# Designing a nanobody against PqqD

The target is coenzyme PQQ synthesis protein D (PqqD) from Cyanophyceae: MTSSLKLQIPDHIVYQDIDGELVLLDLNQGVYYGLKDVGKRCWELIAENHDRAGIIEAVAQEYDVSPELLISDLDALFADFTSKGLVTIAE

The starting nanobody, numbered sequentially along its chain: QVQLVETGGGLVQAGGSLRLSCAASGSTFIGYYFGWFRQAPGKEREFVATIRWLFGATYYADSVKGRFTISRDNGKNMVYLQMHSLKPEDTAIYYCAAGQGVRPRGPEEYDYWGQGTQVTVSS

Here is the predicted structure of the unmutated complex.
């Protein structure tokens, strides 16, 4: 019963992989963030235009984690990205 | 700007159990590993255990495997170290630490540290 949630990266968030860490810079606020491991992977999938269901499916194939924990932790991650203004909800 | 506060240390008899808690506050720490280190008098700070916040993967020093369990509580921003079968050799100040490395084992891989809590195991 979940609508297809899709996240978008605003134009003012720039990012680059530096030595295995994905560095995000918010050009409006002058703040940067670093992502590694699962957070980096989720960001890459968002940048490739995957929706929530696609990201969950991809992460489930790549990480050894129960489905319940995977979903709850990923939703917390998406909420964190949104609260920081790193992504917005599309459609 | 993560702040870490340890609690739960104390005096316990050999073979006993103790549970340490680490309260985390401040910035979001979803991408962090949270670790426990310990330091006995006259020794270097040594790795005990670490947990990846996302998905809860755990890693332990060989000396504590099977006796210690690290865990987290997302709703309370808490990390725990449950210690069983304690030995006099486990006596140390235990520190909670947080860092963004991948499976960081060295103390230099951790950016934030608590003040420490004393664990004393008597024979």
């Amino acid at each position: 019963m979940t609508s297809s949630l899709k996240l978008q990266i605003p134009d003012h968030i720039v990012y680059q992989d530096i030595d295995g860490e994905l560095v995000l810079l918010d050009l409006n606020q002058g703040v940067y963030y670093g992502l590694k491991d699962v957070g980096k992977r989720c960001w890459e999938l968002i940048a490739e235009n995957h929706d929530r269901a696609g990201i969950i499916e991809a992460v489930a194939q790549e990480y050894d984690v129960s489905p319940e924990l995977l979903i709850s932790d990923l939703d917390a991650l998406f909420a964190d990205f949104t609260s920081k203004g790193l992504v917005t909800i599309a459609e | 700007q993560v702040q870490l506060v340890e609690t739960g240390g104390g005096l316990v008899q050999a073979g006993g159990s103790l549970r340490l808690s680490c309260a985390a506050s401040g910035s979001t720490f979803i991408g962090y590993y949270f670790g426990w280190f310990r330091q006995a008098p006259g020794k270097e700070r040594e790795f005990v255990a670490t947990i990846r916040w996302l998905f809860g993967a755990t890693y332990y020093a060989d000396s504590v495997k099977g006796r210690f369990t690290i865990s987290r509580d997302n709703g309370k921003n808490m990390v725990y170290l449950q210690m069983h079968s304690l030995k006099p050799e486990d006596t140390a100040i235990y520190y909670c630490a947080a860092g963004q490395g991948v499976r960081p084992r060295g103390p230099e891989e951790y950016d934030y540290w608590g003040q420490g809590t004393q664990v004393t195991v008597s024979s």

All structures and binding outcomes here are predictions, with no measured affinities behind them.

## 1. What do Arg52→Lys, Leu54→Asp and Phe55→Ile do to the nanobody?

Result: The calculation disfavors this variant relative to the start. The mutations all lie in the CDR2 loop, where they add a negative charge and remove an aromatic ring. Neither design settles into a reliable pose on the target, so contacts cannot explain the difference.

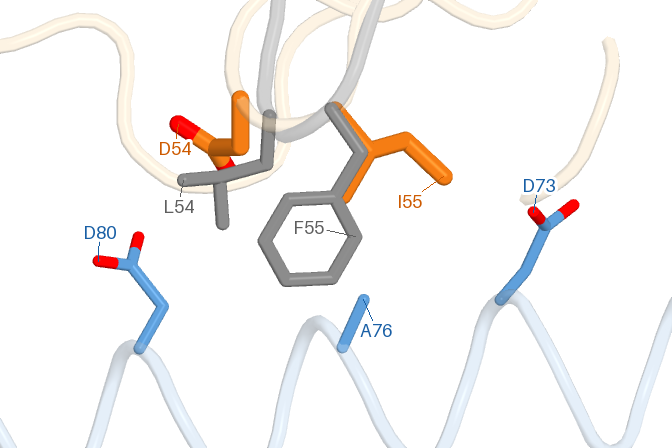
Phe55→Ile and Leu54→Asp in an overlay with the target's Asp73, Ala76 and Asp80, with old side chains gray, new ones orange and target residues blue. In every panel, a dashed line is a polar contact in that particular model; a bond that most other predictions lack is treated as absent in the text.

## 2. How do Thr28→Leu, Tyr33→Gln and Phe55→Val fare?

Result: This variant is also disfavored. It gives up aromatic rings in CDR1 and CDR2 and makes position 28 more hydrophobic. Its placement is too uncertain to interpret, and the starting design stays.

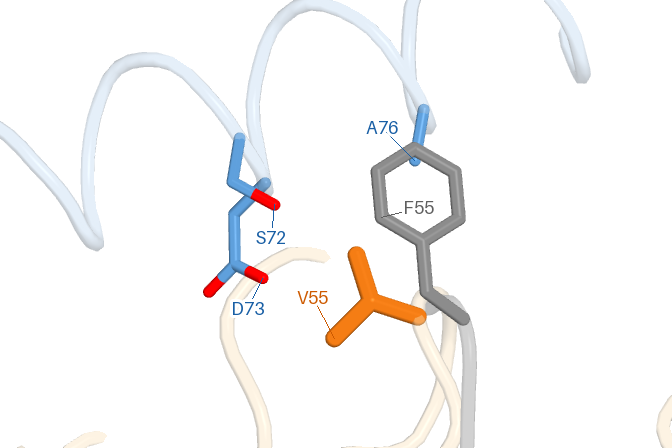
Phe55→Val in an overlay with the target's Ser72, Asp73 and Ala76.

## 3. What happens with Thr28→Val, Gly31→Leu and Leu54→Ile?

Result: The calculation strongly favors this variant, which becomes the best design so far.

A well-defined pose now appears. In CDR1, Leu31 puts a hydrophobic side chain where glycine had none, resting against the target's Gly39 and Leu77. In CDR2, Ile54 meets the target's Val38, Asp73 and Leu77. Val28 makes no lasting contact. Covering this largely nonpolar patch between helices plausibly anchors the loops, though no single mutation can be credited.

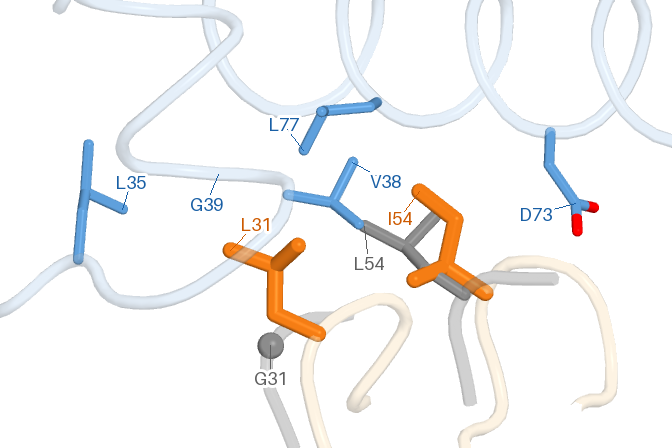
Leu54→Ile and Gly31→Leu beside the target's Leu35, Val38, Gly39, Asp73 and Leu77.

## 4. What is the effect of Phe55→Tyr, Gly56→Ser and Gly101→Gln?

Result: The variant is strongly disfavored compared with the best design so far.

Before the change, Phe55 nestles among the target's Val38, Val59, Tyr63, Val65, Leu70, Asp73 and Leu74, with a backbone hydrogen bond to Asp73. Gly56 has no stable contact, and Gly101 in CDR3 only grazes the target's Lys36. Afterward, no dependable pose remains. Tyrosine's hydroxyl may suit this mostly hydrophobic pocket poorly, but replacing the flexible glycines could also strain the loops.

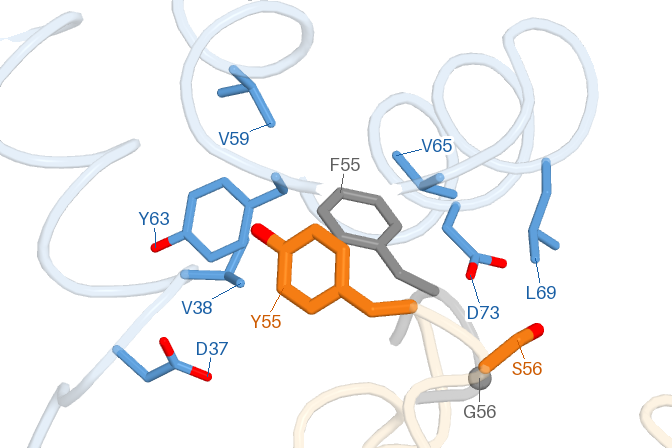
Phe55→Tyr and Gly56→Ser in an overlay with target residues including Val38, Val59, Tyr63 and Val65.

## 5. What follows from Tyr33→Pro, Ile54→Ala and Gln100→Met?

Result: The calculation strongly disfavors the combination, and the pose becomes uncertain.

Alanine lacks the bulk that Ile54 lays against the target's Val38 and Leu77. The other replaced residues make only light contact, the nanobody's Tyr33 with the target's Asp37, and Gln100 with its Gly34 and Lys36. Lost packing is one possible cause, and proline distorting the CDR1 backbone is another.

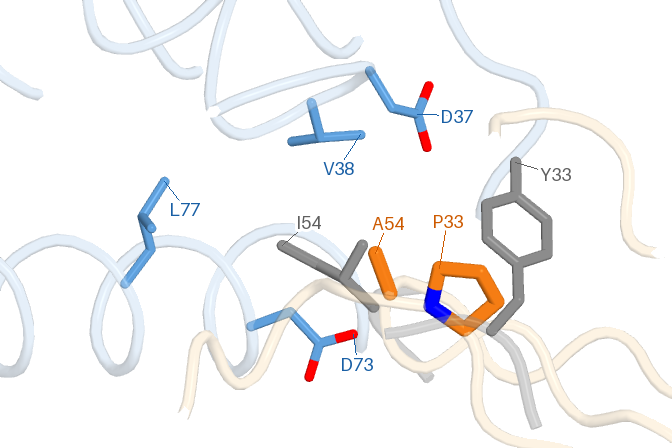
Ile54→Ala and Tyr33→Pro beside the target's Asp37, Val38, Asp73 and Leu77.

## 6. How does the nanobody respond to Leu31→Met, Phe55→Met and Glu109→Asp?

Result: This variant is heavily disfavored and cannot be placed with confidence.

Methionine is hydrophobic, but more flexible than the residues it replaces. It may be a poor substitute for Leu31 against the target's Gly39 and Leu77, or for Phe55's flat ring in the pocket. Glu109 in CDR3 has no regular target partner to lose.

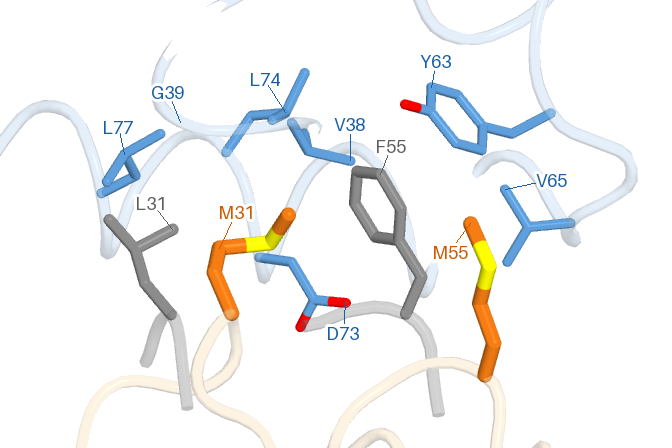
Phe55→Met and Leu31→Met with target residues including Val38, Gly39, Tyr63 and Leu77.

## 7. What do Leu31→Val, Arg52→Gln and Ile54→Val change?

Result: The calculation strongly disfavors them, and no clear pose survives.

Arg52 in CDR2 forms a salt bridge with the target's Asp37, which neutral glutamine cannot reproduce. The valines also shorten both side chains that reach the target's Leu77. The loss may come from charge, packing or both.

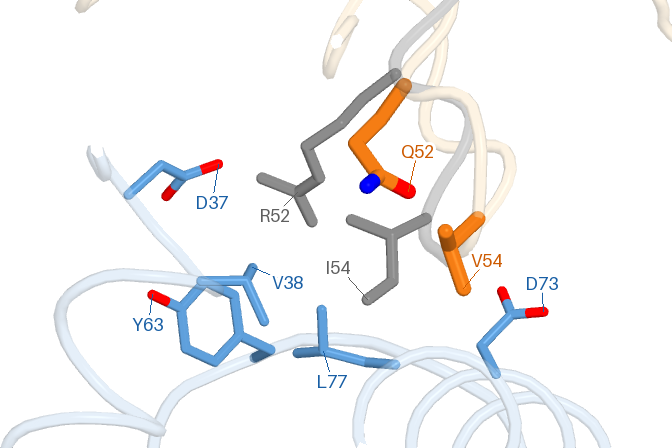
Ile54→Val and Arg52→Gln in an overlay with the target's Asp37, Val38, Tyr63, Asp73 and Leu77.

## 8. How do Val28→Trp and Ala57→Arg play out?

Result: The pair is strongly favored by the calculation, and both mutations carry forward into a new best design so far.

Where Val28 makes no lasting contact, Trp28 lies against Asp80, Phe81 and Lys84 on a target helix. Its broad ring system is well suited to meeting a phenylalanine and the hydrocarbon stem of a lysine. Position 57 in CDR2 has no consistent partner before or after. The contacts suggest that tryptophan contributes, but the mutations are not tested separately.

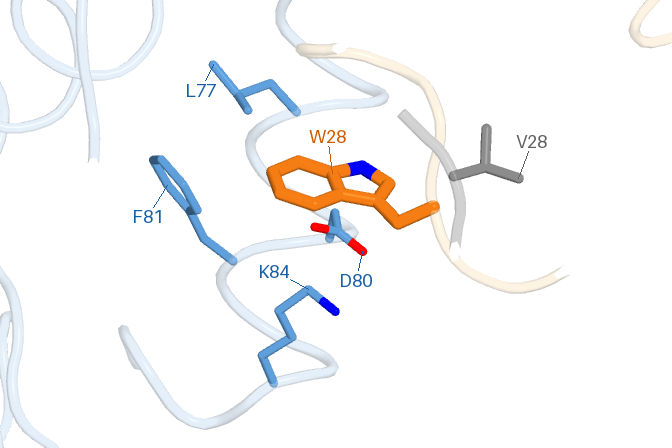
Val28→Trp beside the target's Leu77, Asp80, Phe81 and Lys84.

## 9. What comes of Trp28→His, Leu31→Trp and Phe55→Leu?

Result: The variant is strongly disfavored, with no trustworthy pose.

Histidine offers less surface to the target's Phe81 and Lys84, tryptophan may crowd the space by its Gly39 and Leu77, and leucine may underfill the Phe55 pocket. With all of these sites reshaped together, the cause stays open.

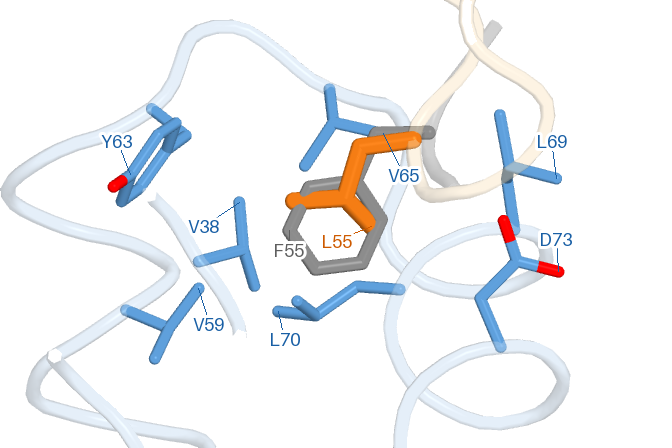
Phe55→Leu among target residues including Val38, Val59, Tyr63, Val65 and Leu70.

## 10. Where do Arg52→Thr, Phe55→Tyr and Val102→Leu lead?

Result: The calculation disfavors this variant by a wide margin, and its position on the target is unresolved.

Threonine cannot keep Arg52's salt bridge to the target's Asp37, and tyrosine again adds a polar group to the pocket residue. Leucine enlarges Val102, a CDR3 residue resting on the target's Lys36. The pattern echoes variants 4 and 7 without isolating a cause.

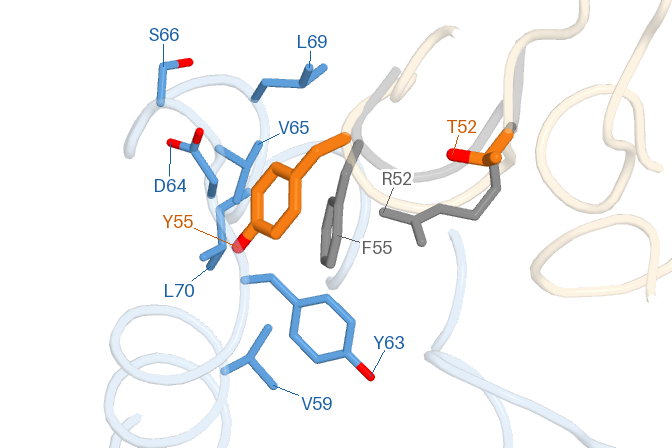
Phe55→Tyr and Arg52→Thr in an overlay with target residues including Val59, Tyr63, Asp64 and Val65.

## 11. What is the effect of Ser27→Ala, Phe29→Leu and Gly56→Glu?

Result: This variant is favored by the calculation and becomes the best design so far, with all three mutations kept.

Gly56 only brushes the target's Leu69, whereas Glu56 packs against it, presumably through the nonpolar part of its side chain. Positions 27 and 29 in CDR1 have no stable target contacts before or after, so any effect there is probably through loop shape.

The interface also shifts. Leu31 moves from the target's Gly39 and Leu77 to Leu35 on a strand, and Val102 leaves the target's Lys36. The gain may reflect this reseating as much as the new Glu56 contact.

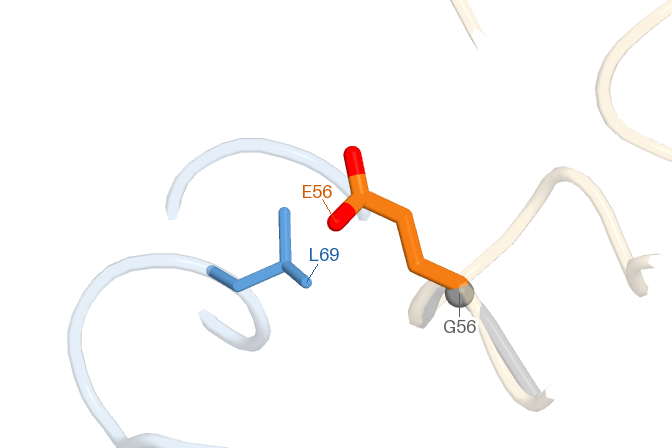
Gly56→Glu beside the target's Leu69.

## 12. How do Trp28→Thr, Glu56→Gly and Arg57→Gly fare?

Result: The calculation disfavors this variant.

In the best design so far, Trp28 spans the target's Tyr33, Leu77, Asp80, Phe81, Lys84 and Leu86 and hydrogen-bonds to Asp80. Thr28 keeps only the packing against Asp80. The glycines give up Glu56's contact with the target's Leu69 and a salt bridge that Arg57 now makes with its Asp64.

CDR1 adjusts, with Ile30 reaching the target's Asp73 and Asp80, and Leu31 trading the target's Leu35 for Leu77. These gains apparently fall short of the losses.

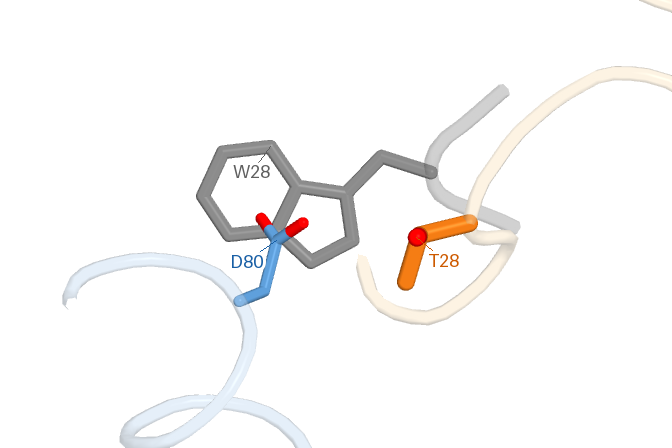
Trp28→Thr in an overlay with the target's Asp80.

## 13. What happens with Trp28→Thr and Gln100→Glu?

Result: The calculation rates this variant about even with the best design so far, which stays in place.

Thr28 loses tryptophan's broad coverage, but here it both touches and hydrogen-bonds to the target's Asp80. Ile30 again gains the target's Asp73 and Asp80, while Leu31 switches from its Leu35 to Gly39. Glu100 drops Gln100's faint contacts with the target's Gly34 and Lys36.

Tryptophan is therefore replaceable in this setting, perhaps because neighboring residues compensate. That points toward the glycines at 56 and 57 as the problem in variant 12, although the difference at position 100 clouds the comparison.

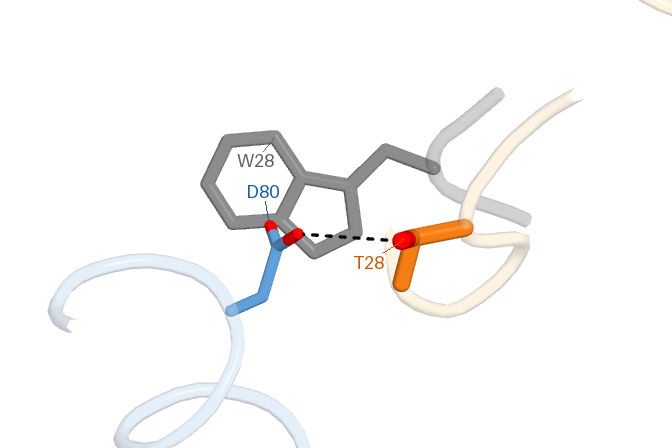
Trp28→Thr superimposed beside the target's Asp80.

## 14. What do Phe55→Ser, Arg57→Gly and Gly101→Ala do?

Result: The variant is strongly disfavored by the calculation and has no well-defined pose.

Small, polar serine cannot fill Phe55's pocket, and glycine removes Arg57's salt bridge to the target's Asp64. Alanine replaces a glycine that only skims the target's Lys36. Variant 12 still docks with Gly57, which makes the emptied pocket a likelier explanation.

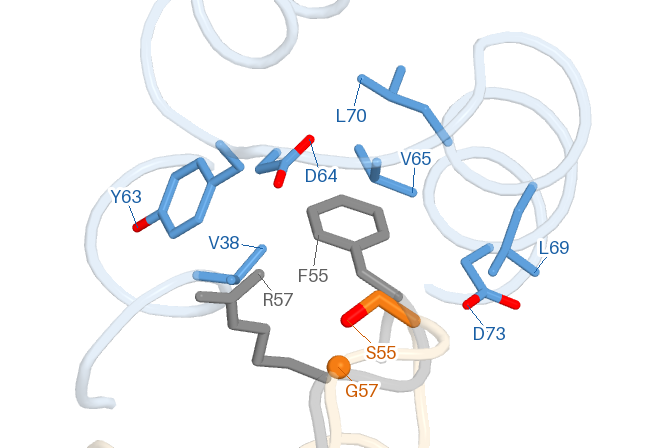
Phe55→Ser and Arg57→Gly in an overlay with target residues including Val38, Tyr63, Asp64 and Val65.

## 15. How does the design respond to Ile54→Leu and Phe55→Ser?

Result: The calculation strongly disfavors the pair, and the pose again becomes unreliable.

Serine removes the pocket-filling ring, this time with Arg57 intact. Leucine restores the starting residue at position 54, changing the branching of a side chain that meets the target's Val38 and Asp73. Losing the ring is the more drastic change, but the shape of position 54 may matter too.

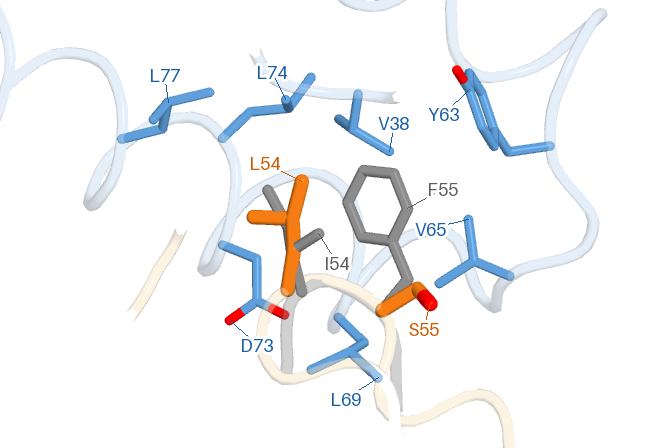
Phe55→Ser and Ile54→Leu in an overlay with target residues including Val38, Tyr63, Asp73 and Leu74.

## 16. What comes of Leu31→Phe and Ile54→Val?

Result: This variant is strongly disfavored by the calculation.

It does keep a defined pose. Phe31 retains Leu31's contact with the target's Leu35 and extends to its Gly39, Leu77 and Phe81. However, Val54 holds on to the target's Val38 while losing Asp73, and Trp28 loses both its packing and its hydrogen bond with the target's Asp80. The bulkier ring may displace CDR1, or the shorter valine may loosen CDR2. Wider contact at one position does not ensure a better prediction.

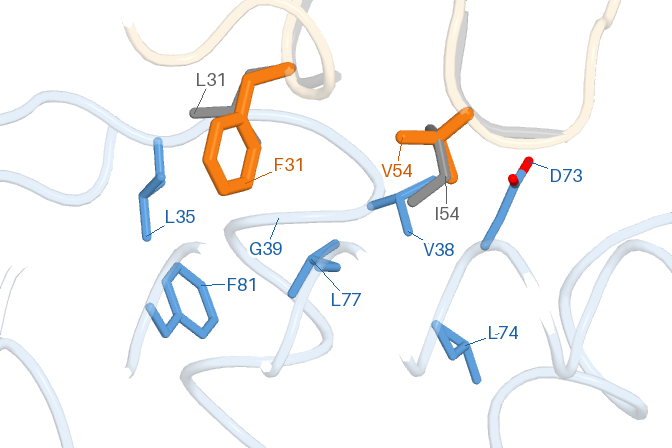
Leu31→Phe and Ile54→Val with target residues including Leu35, Val38, Asp73, Leu77 and Phe81.

## The best design overall

Variant 11 is the overall best, strongly favored over the start and with a confidently predicted interface. It carries Ser27→Ala, Thr28→Trp, Phe29→Leu, Gly31→Leu, Leu54→Ile, Gly56→Glu and Ala57→Arg.

Its sequence is: QVQLVETGGGLVQAGGSLRLSCAASGAWLILYYFGWFRQAPGKEREFVATIRWIFERTYYADSVKGRFTISRDNGKNMVYLQMHSLKPEDTAIYYCAAGQGVRPRGPEEYDYWGQGTQVTVSS

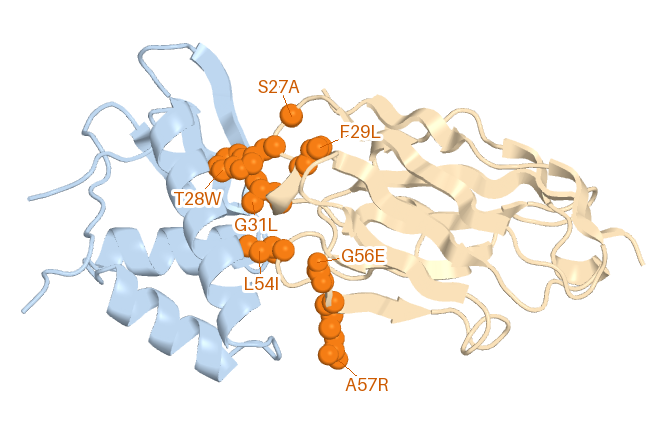
The whole final complex, with the target pale blue, the nanobody pale orange and side chains that differ from the start as orange spheres.

## What PqqD wants from a binder

The predictions favor an interface carried by CDR1 and CDR2. At its center, Phe55 fills the hydrophobic pocket lined by the target's Val38, Val59, Tyr63, Val65, Leu70 and Leu74. Every variant replacing it is disfavored, though always alongside other mutations.

Around that ring, the calculation prefers medium-sized aliphatic side chains: Ile54 against the target's Val38, and Leu31 against its Leu35. Ile30 adds packing on the target's Ala76 and Leu77. At position 28, tryptophan covers the surface around the target's Phe81 and hydrogen-bonds to Asp80, though threonine keeps that bond in a comparably rated variant.

The target's acidic residues are met by arginines. Arg52 pairs with its Asp37, Arg57 with its Asp64, and framework Arg72 with its Asp73. The nanobody's Tyr33 also hydrogen-bonds to the target's Asp37, and Glu56 supplies a side chain long enough to lie against the target's Leu69.

The predictions argue against combinations that shrink Phe55 or make it polar, shorten Ile54, put a bulky aromatic at 31, remove the charge at 52, or strip both 56 and 57 to glycine.